# Fitting a nanobody to a Paenibacillus carrier domain

The site on this carrier domain-containing protein from Paenibacillus mixes oily helical side chains with tyrosines and aspartates. A binder must cover the nonpolar surface while leaving polar groups either partnered or in water.

Target sequence: MYDKIVDILCAIKEDQPELRQSLSPATDLNNDIGLDSLQMIQFMLKVEDQLNVAIDYDQFDYEHLESIETFISFLKSCQSQAQPLYEDVKQ

Starting nanobody: EVQLVESGGGLVQPGGSLRLSCAASGFIMLFFTMSWVRQAPGKGLEWIGRIDALGETSYNPSLESLVTISRDNSKNTLYLQMNSLRAEDTATYYCARDKSPFSSGGIDALAYWGQGTTVTVSS

The predicted pose of the binder on its target:
């Protein structure tokens, strides 16, 4: 999961070719990388698509962006609690 | 917990201006369409306008020249600027969030509402 997140960040921040070498699980997604509003939207959409996760935006808050490690933990909680599209037929 | 808290209401003279704020907590406002809605005393809800995740605004045509919606994503805060206020603009003003991220439904899609802030336009 970490390597895919790094790939997505590097694809969005094309103007920073050295970014991959500076990233770590402790990297703060808000303060260390500096995604603007459009880049943050692109990041979240690419994460959902490439990691096959339905992000629970009702539970998603700025604390989950404080590190890549914290963000991964949040994504894992979304995978374990994800409601399949067919959940409404479950009895 | 999703919370919306409006502020900035009060008494204003006709022809005056007022800026309302809506502080959001428990979610990241960037990903949602946000709306302003008002309710005059004894009247139904009147949609004012919205701002979507891309920052594009849409307004009630009857109010378009009088209002401006903006937001500051870094403060997780929505704004309503109102100008040239009239007695008929006296109402409780609500901010509201769309049910789903990245989508813009009508008033029927607004799932989370603040408590409202009251604006009184009187001399």
């Amino acid at each position: 999961m970490y390597d895919k997140i790094v790939d997505i960040l590097c694809a969005i921040k094309e103007d920073q070719p050295e970014l991959r070498q500076s990233l770590s699980p402790a990297t703060d997604l808000n303060n260390d990388i500096g995604l603007d509003s459009l880049q943050m939207i692109q990041f979240m959409l690419k994460v959902e698509d490439q990691l096959n996760v339905a992000i629970d935006y009702d539970q998603f808050d700025y604390e989950h962006l404080e590190s890549i490690e914290t963000f991964i933990s949040f994504l894992k909680s979304c995978q374990s609690q994800a409601q399949p599209l067919y959940e409404d037929v479950k009895q | 917990e999703v919370q919306l808290v409006e502020s900035g209401g009060g008494l204003v003279q006709p022809g005056g201006s007022l800026r309302l704020s809506c502080a959001a907590s428990g979610f990241i406002m960037l990903f949602f369409t946000m709306s302003w809605v008002r309710q005059a005393p004894g009247k139904g809800l009147e949609w004012i306008g919205r701002i979507d995740a891309l920052g594009e605004t849409s307004y009630n045509p009857s109010l378009e020249s009088l209002v401006t919606i903006s937001r500051d994503n870094s403060k997780n805060t929505l704004y309503l600027q109102m100008n040239s206020l009239r007695a008929e603009d006296t109402a409780t003003y609500y901010c509201a969030r769309d049910k789903s991220p990245f989508s813009s439904g009508g008033i029927d899609a607004l799932a989370y509402w603040g408590q409202g802030t009251t604006v009184t336009v009187s001399s």

All structures and binding changes here come from computation, not measurement. Numbering is sequential along each chain, and residues are the binder's unless marked as the target's. Each candidate is compared with the reference, the best design so far, and its substitutions are dropped unless stated otherwise.

## G26->T/L30->H

Problem: In CDR1, G26 grazes target D58, F60 and D61, while L30 rests on target S37, M40 and I41. G26->T/L30->H would impair predicted recognition. True?

Solution: True, and severely. No reliable pose emerges. Polar histidine may suit the oily patch poorly, though threonine could share the blame.

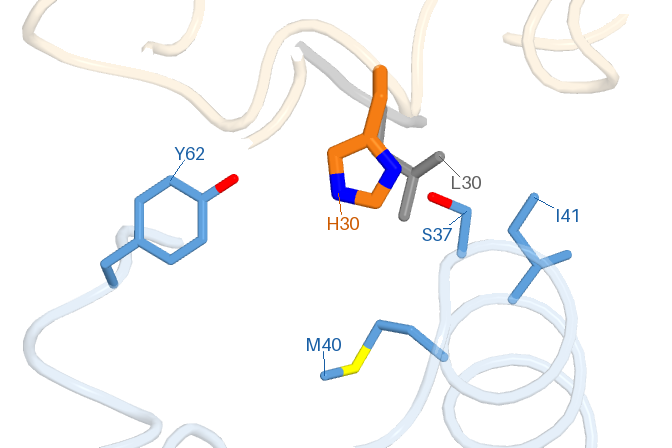
L30->H overlaid on the earlier pose near target S37, M40 and I41, with the old side chain gray, the new orange and target residues blue. The close-ups each come from a single predicted structure, whose polar contacts are dashed; only those that persist from model to model count as bonds in the text.

## F31->Q/A53->Q

Problem: F31 in CDR1 nestles among target M40, I41, M44, Y57 and F60; A53 in CDR2 brushes target I41. Is predicted binding preserved with F31->Q/A53->Q?

Solution: No, it is greatly reduced, with no dependable pose. Losing an aromatic ring from this hydrophobic cluster is a plausible cause, although neither substitution is tested alone.

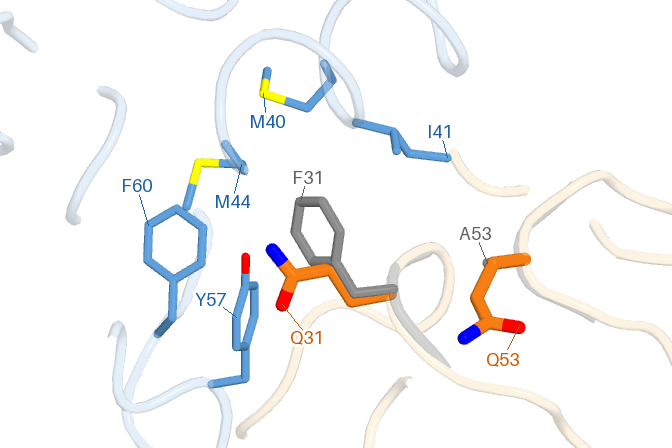
F31->Q/A53->Q overlaid on the earlier pose, with target M40, I41, M44, Y57 and F60.

## K99->S/D108->E

Problem: K99 and D108 in CDR3 make no lasting target contact. Is K99->S/D108->E a weaker or stronger predicted partner?

Solution: Apparently neither. The replacements also stay clear of the target, which probably explains why losing a charge matters little.

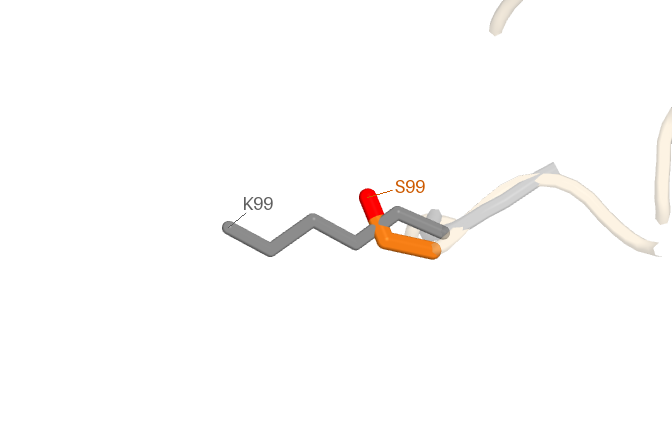
K99->S, with no target residue close enough to draw.

## L30->A/F102->I

Problem: L30 covers target S37, M40 and I41; F102 in CDR3 meets target I41, L45 and Y57. What does L30->A/F102->I do to the complex's modelled strength?

Solution: It weakens it sharply, leaving the binder's placement uncertain. Both side chains remain nonpolar but shrink, suggesting that oiliness needs enough bulk behind it.

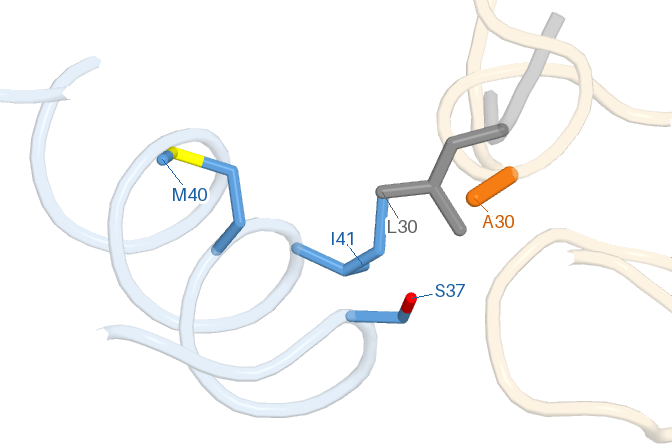
L30->A beside target S37, M40 and I41.

## I28->E

Problem: I28 in CDR1 lies against target F60, D61 and Y62. I28->E would impair computed recognition. True?

Solution: True, recognition is expected to suffer, and no convincing pose forms. Glutamate probably sacrifices nonpolar packing while bringing a like charge near target D61.

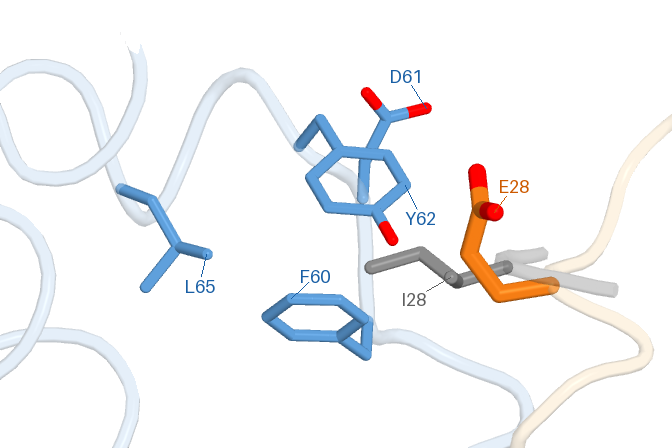
I28->E beside target F60, D61 and Y62.

## G26->R

Problem: G26 skims target D58, F60 and D61. Is predicted binding preserved with G26->R?

Solution: Preserved and improved, so this becomes the reference. Arginine touches the same residues just as lightly. Attraction to the aspartates may help, but the contacts alone do not explain the gain.

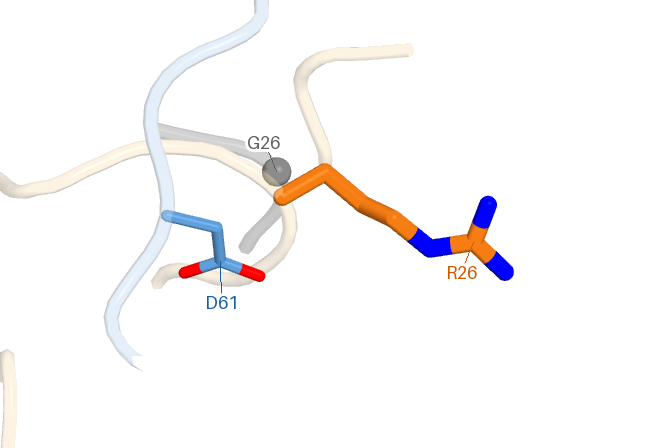
G26->R beside target D61.

## R26->G/L30->N

Problem: R26 brushes target D58, F60 and D61; L30 sits on target S37, M40 and I41. Is R26->G/L30->N a weaker or stronger partner?

Solution: Much weaker, the prediction suggests, with no trustworthy pose. The candidate undoes the previous gain, and asparagine's amide probably covers methionine and isoleucine poorly.

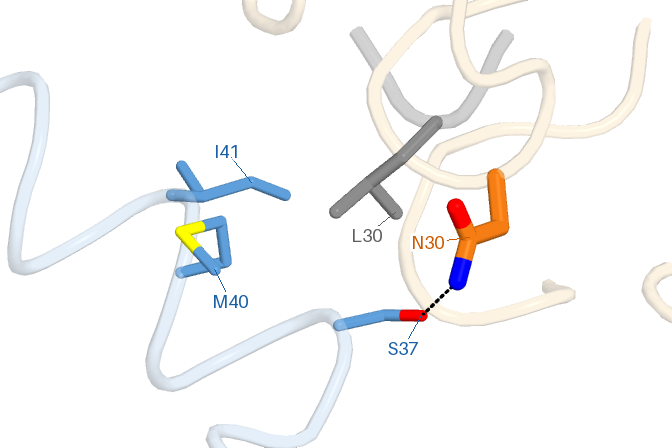
L30->N beside target S37, M40 and I41.

## F27->M/L30->Y

Problem: F27 in CDR1 grazes target Y57, F60 and D61; L30 contacts target S37, M40 and I41. What does F27->M/L30->Y do to the complex's computed strength?

Solution: It strengthens it, and both substitutions carry forward. M27 lightly touches target F60, D61 and Y62, while Y30 keeps leucine's partners. The ring may cover them more fully, though methionine could also contribute.

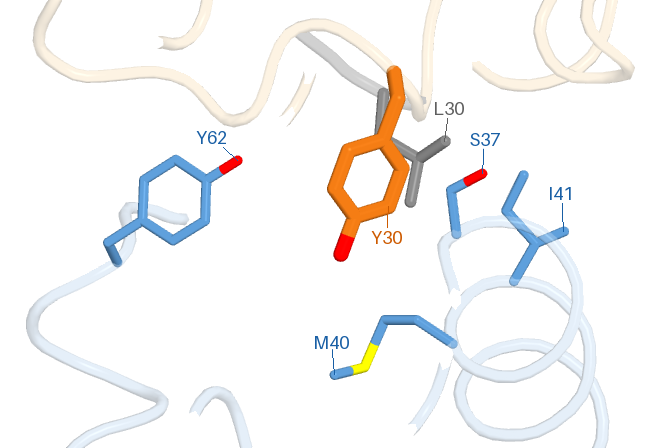
L30->Y beside target S37, M40, I41 and Y62.

## R26->K/M27->L

Problem: R26 and M27 make glancing contact around target F60 and D61. R26->K/M27->L would impair predicted recognition. True?

Solution: True, and greatly, with no settled pose. Charge and hydrophobicity are conserved, and the earlier light contacts do not explain so large a loss.

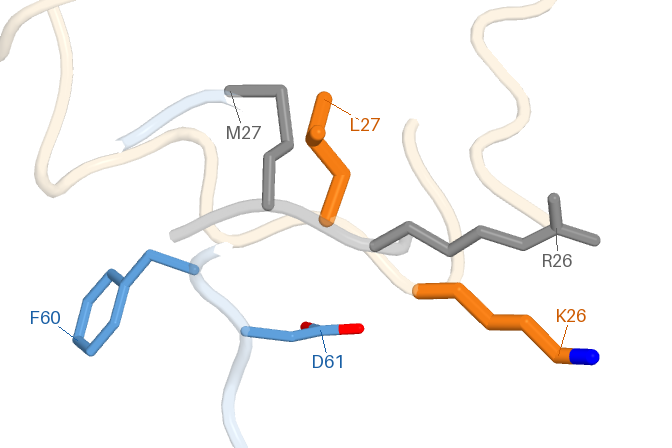
R26->K/M27->L beside target F60 and D61.

## R26->G/Y30->L

Problem: R26 skims target D58, F60 and D61; Y30 covers target S37, M40 and I41. Is modelled binding preserved with R26->G/Y30->L?

Solution: No, it is reduced. The restored residues keep the same neighbours, so the cost may lie in lost charge, a smaller packing surface, or both.

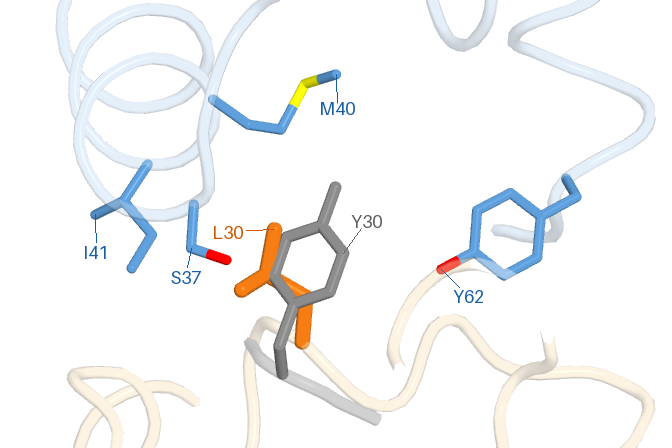
Y30->L beside target S37, M40 and I41.

## F102->Y/S103->T

Problem: F102 presses against target I41, L45 and Y57; neighbouring S103 has no stable target contact. Is F102->Y/S103->T a weaker or stronger predicted partner?

Solution: Stronger, it appears, and both substitutions join the reference. Y102 retains the packing and adds a hydrogen bond to target Y57, while T103 stays unengaged. That bond is a plausible reason, though the two changes are not separated.

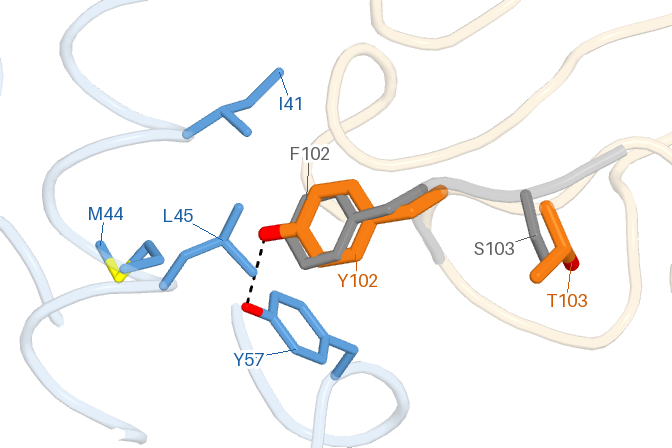
F102->Y/S103->T beside target I41, L45 and Y57.

## I28->W/Y30->W

Problem: I28 meets target F60, D61 and Y62; Y30 meets target S37, M40 and I41. What does I28->W/Y30->W do to the complex's expected strength?

Solution: It weakens it drastically, and the binder cannot be placed reliably. Two bulky indoles so close together may crowd the interface or distort CDR1.

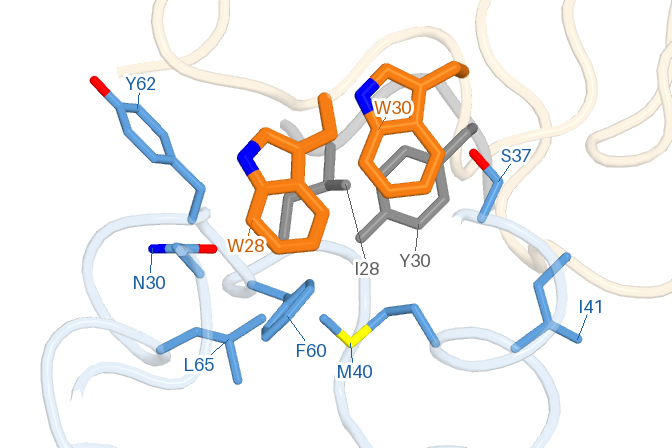
I28->W/Y30->W beside target S37, M40, I41, F60 and Y62.

## R97->K

Problem: R97 in CDR3 forms a salt bridge with target D58. R97->K would impair modelled recognition. True?

Solution: True, and by a wide margin. Lysine keeps the salt bridge, so the contacts leave the loss unexplained. Arginine's flat, longer-reaching guanidinium may engage the carboxylate better.

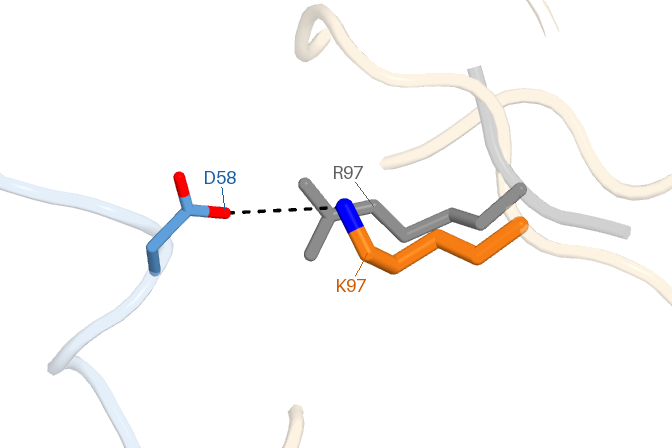
R97->K beside target D58.

## L54->F/I107->M

Problem: L54 in CDR2 just reaches target L38; I107 in CDR3 has no persistent target contact. Is computed binding preserved with L54->F/I107->M?

Solution: Preserved and improved, and both substitutions are kept. F54 settles onto target L38 and I41, while M107 remains off the interface. Wider hydrophobic coverage is the likely reason, although an indirect effect of methionine remains possible.

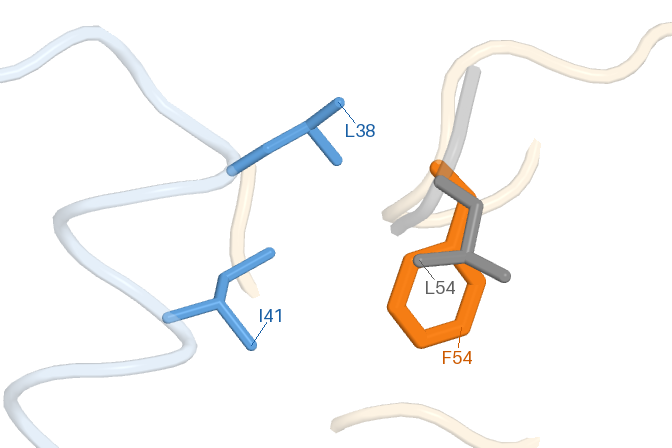
L54->F beside target L38 and I41.

## F31->T

Problem: F31 sits among target M40, I41, M44, Y57 and F60. Is F31->T a weaker or stronger predicted partner?

Solution: Far weaker, it appears, with no credible pose. This substitution isolates position 31. Threonine, like glutamine earlier, probably cannot replace the ring's broad nonpolar surface.

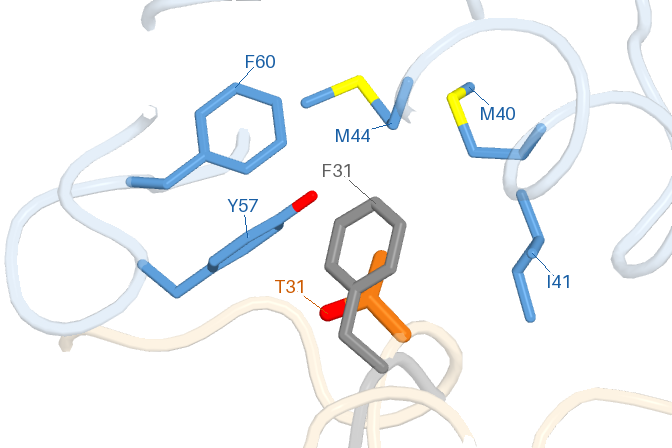
F31->T among target M40, I41, M44, Y57 and F60.

## R97->K alongside F54 and M107

Problem: R97 still pairs with target D58 in the updated reference. What does R97->K now do to the complex's predicted strength?

Solution: It weakens it. The salt bridge again survives, reinforcing the inference that arginine's geometry matters beyond its charge.

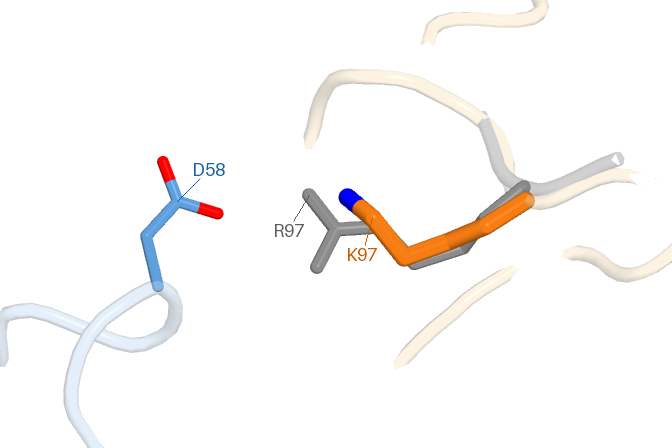
R97->K near target D58.

## R26->G

Problem: R26 still grazes target D58, F60 and D61. R26->G would impair predicted recognition. True?

Solution: Not true; it stays about steady, and the reference keeps R26. Glycine makes the same light contacts. Arginine's earlier benefit seems to depend on context, perhaps fading as other contacts develop.

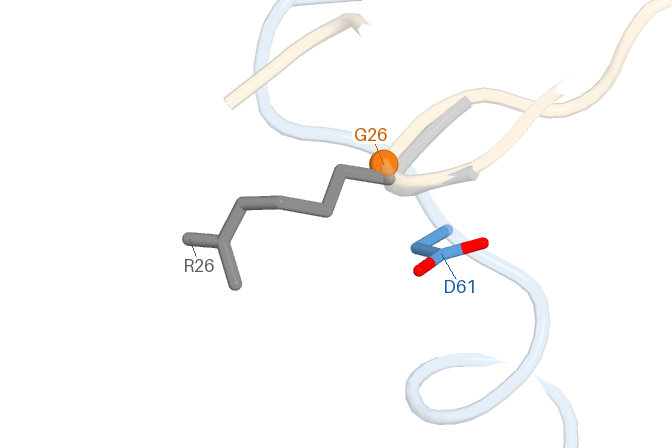
R26->G beside target D61.

## I28->V/Y30->N

Problem: I28 rests on target F60, D61 and Y62; Y30 now covers target S37 and M40. Is expected binding preserved with I28->V/Y30->N?

Solution: No, it is reduced. V28 keeps the same partners. N30 touches target S37 and hydrogen-bonds to it, backbone included, but loses target M40. The new bonds apparently fail to repay the packing surrendered by two smaller side chains.

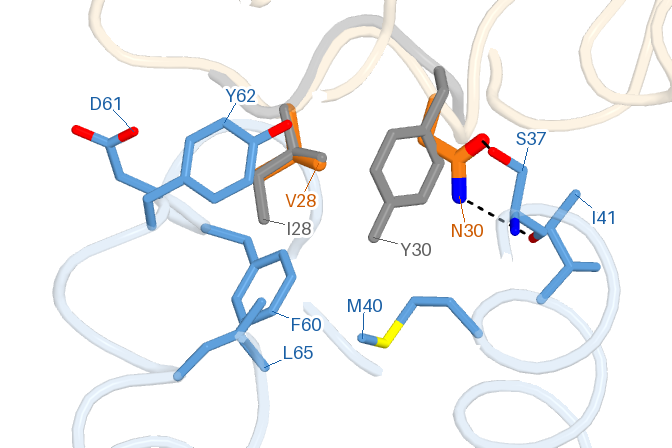
I28->V/Y30->N beside target S37, M40, F60, D61 and Y62.

## What this target wants from a binder

The best design carries G26->R/F27->M/L30->Y/L54->F/F102->Y/S103->T/I107->M. It is predicted to bind far better than the starting nanobody, with a confidently modelled interface.

Final sequence: EVQLVESGGGLVQPGGSLRLSCAASRMIMYFFTMSWVRQAPGKGLEWIGRIDAFGETSYNPSLESLVTISRDNSKNTLYLQMNSLRAEDTATYYCARDKSPYTSGGMDALAYWGQGTTVTVSS

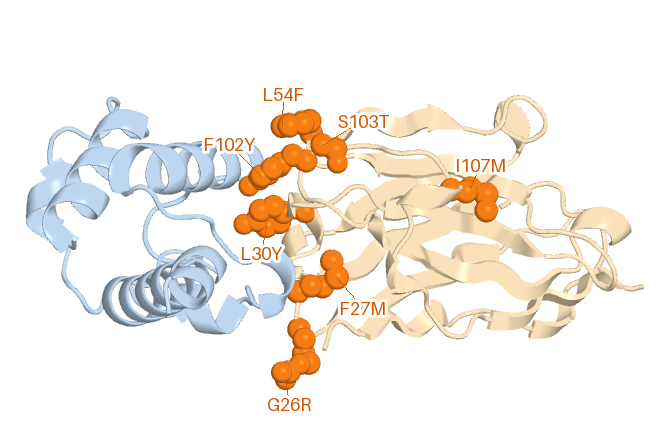
The final complex, with the target pale blue, the binder pale orange and substituted side chains as orange spheres.

The predictions favor aromatic cover for the target's hydrophobic helices: F31 at the centre, Y30 over target S37 and M40, F54 over target L38 and I41, and Y102 combining packing with a hydrogen bond to target Y57. The last three each arrive with a second substitution, so their individual benefits are inferred.

Around this core, they favor nonpolar I28 against target F60 and Y62, and arginine at 97 facing target D58. F32 and P101 also contact target Y57, while framework N73 and N76 engage target Y62, though none of these four is varied.

The predictions disfavor polar replacements for F31, a negative charge at 28, lysine at 97, and the pairs W28/W30 and K26/L27. Candidates with alanine, asparagine or histidine at 30 also fare poorly. Here, a new hydrogen bond appears most useful when the existing packing survives.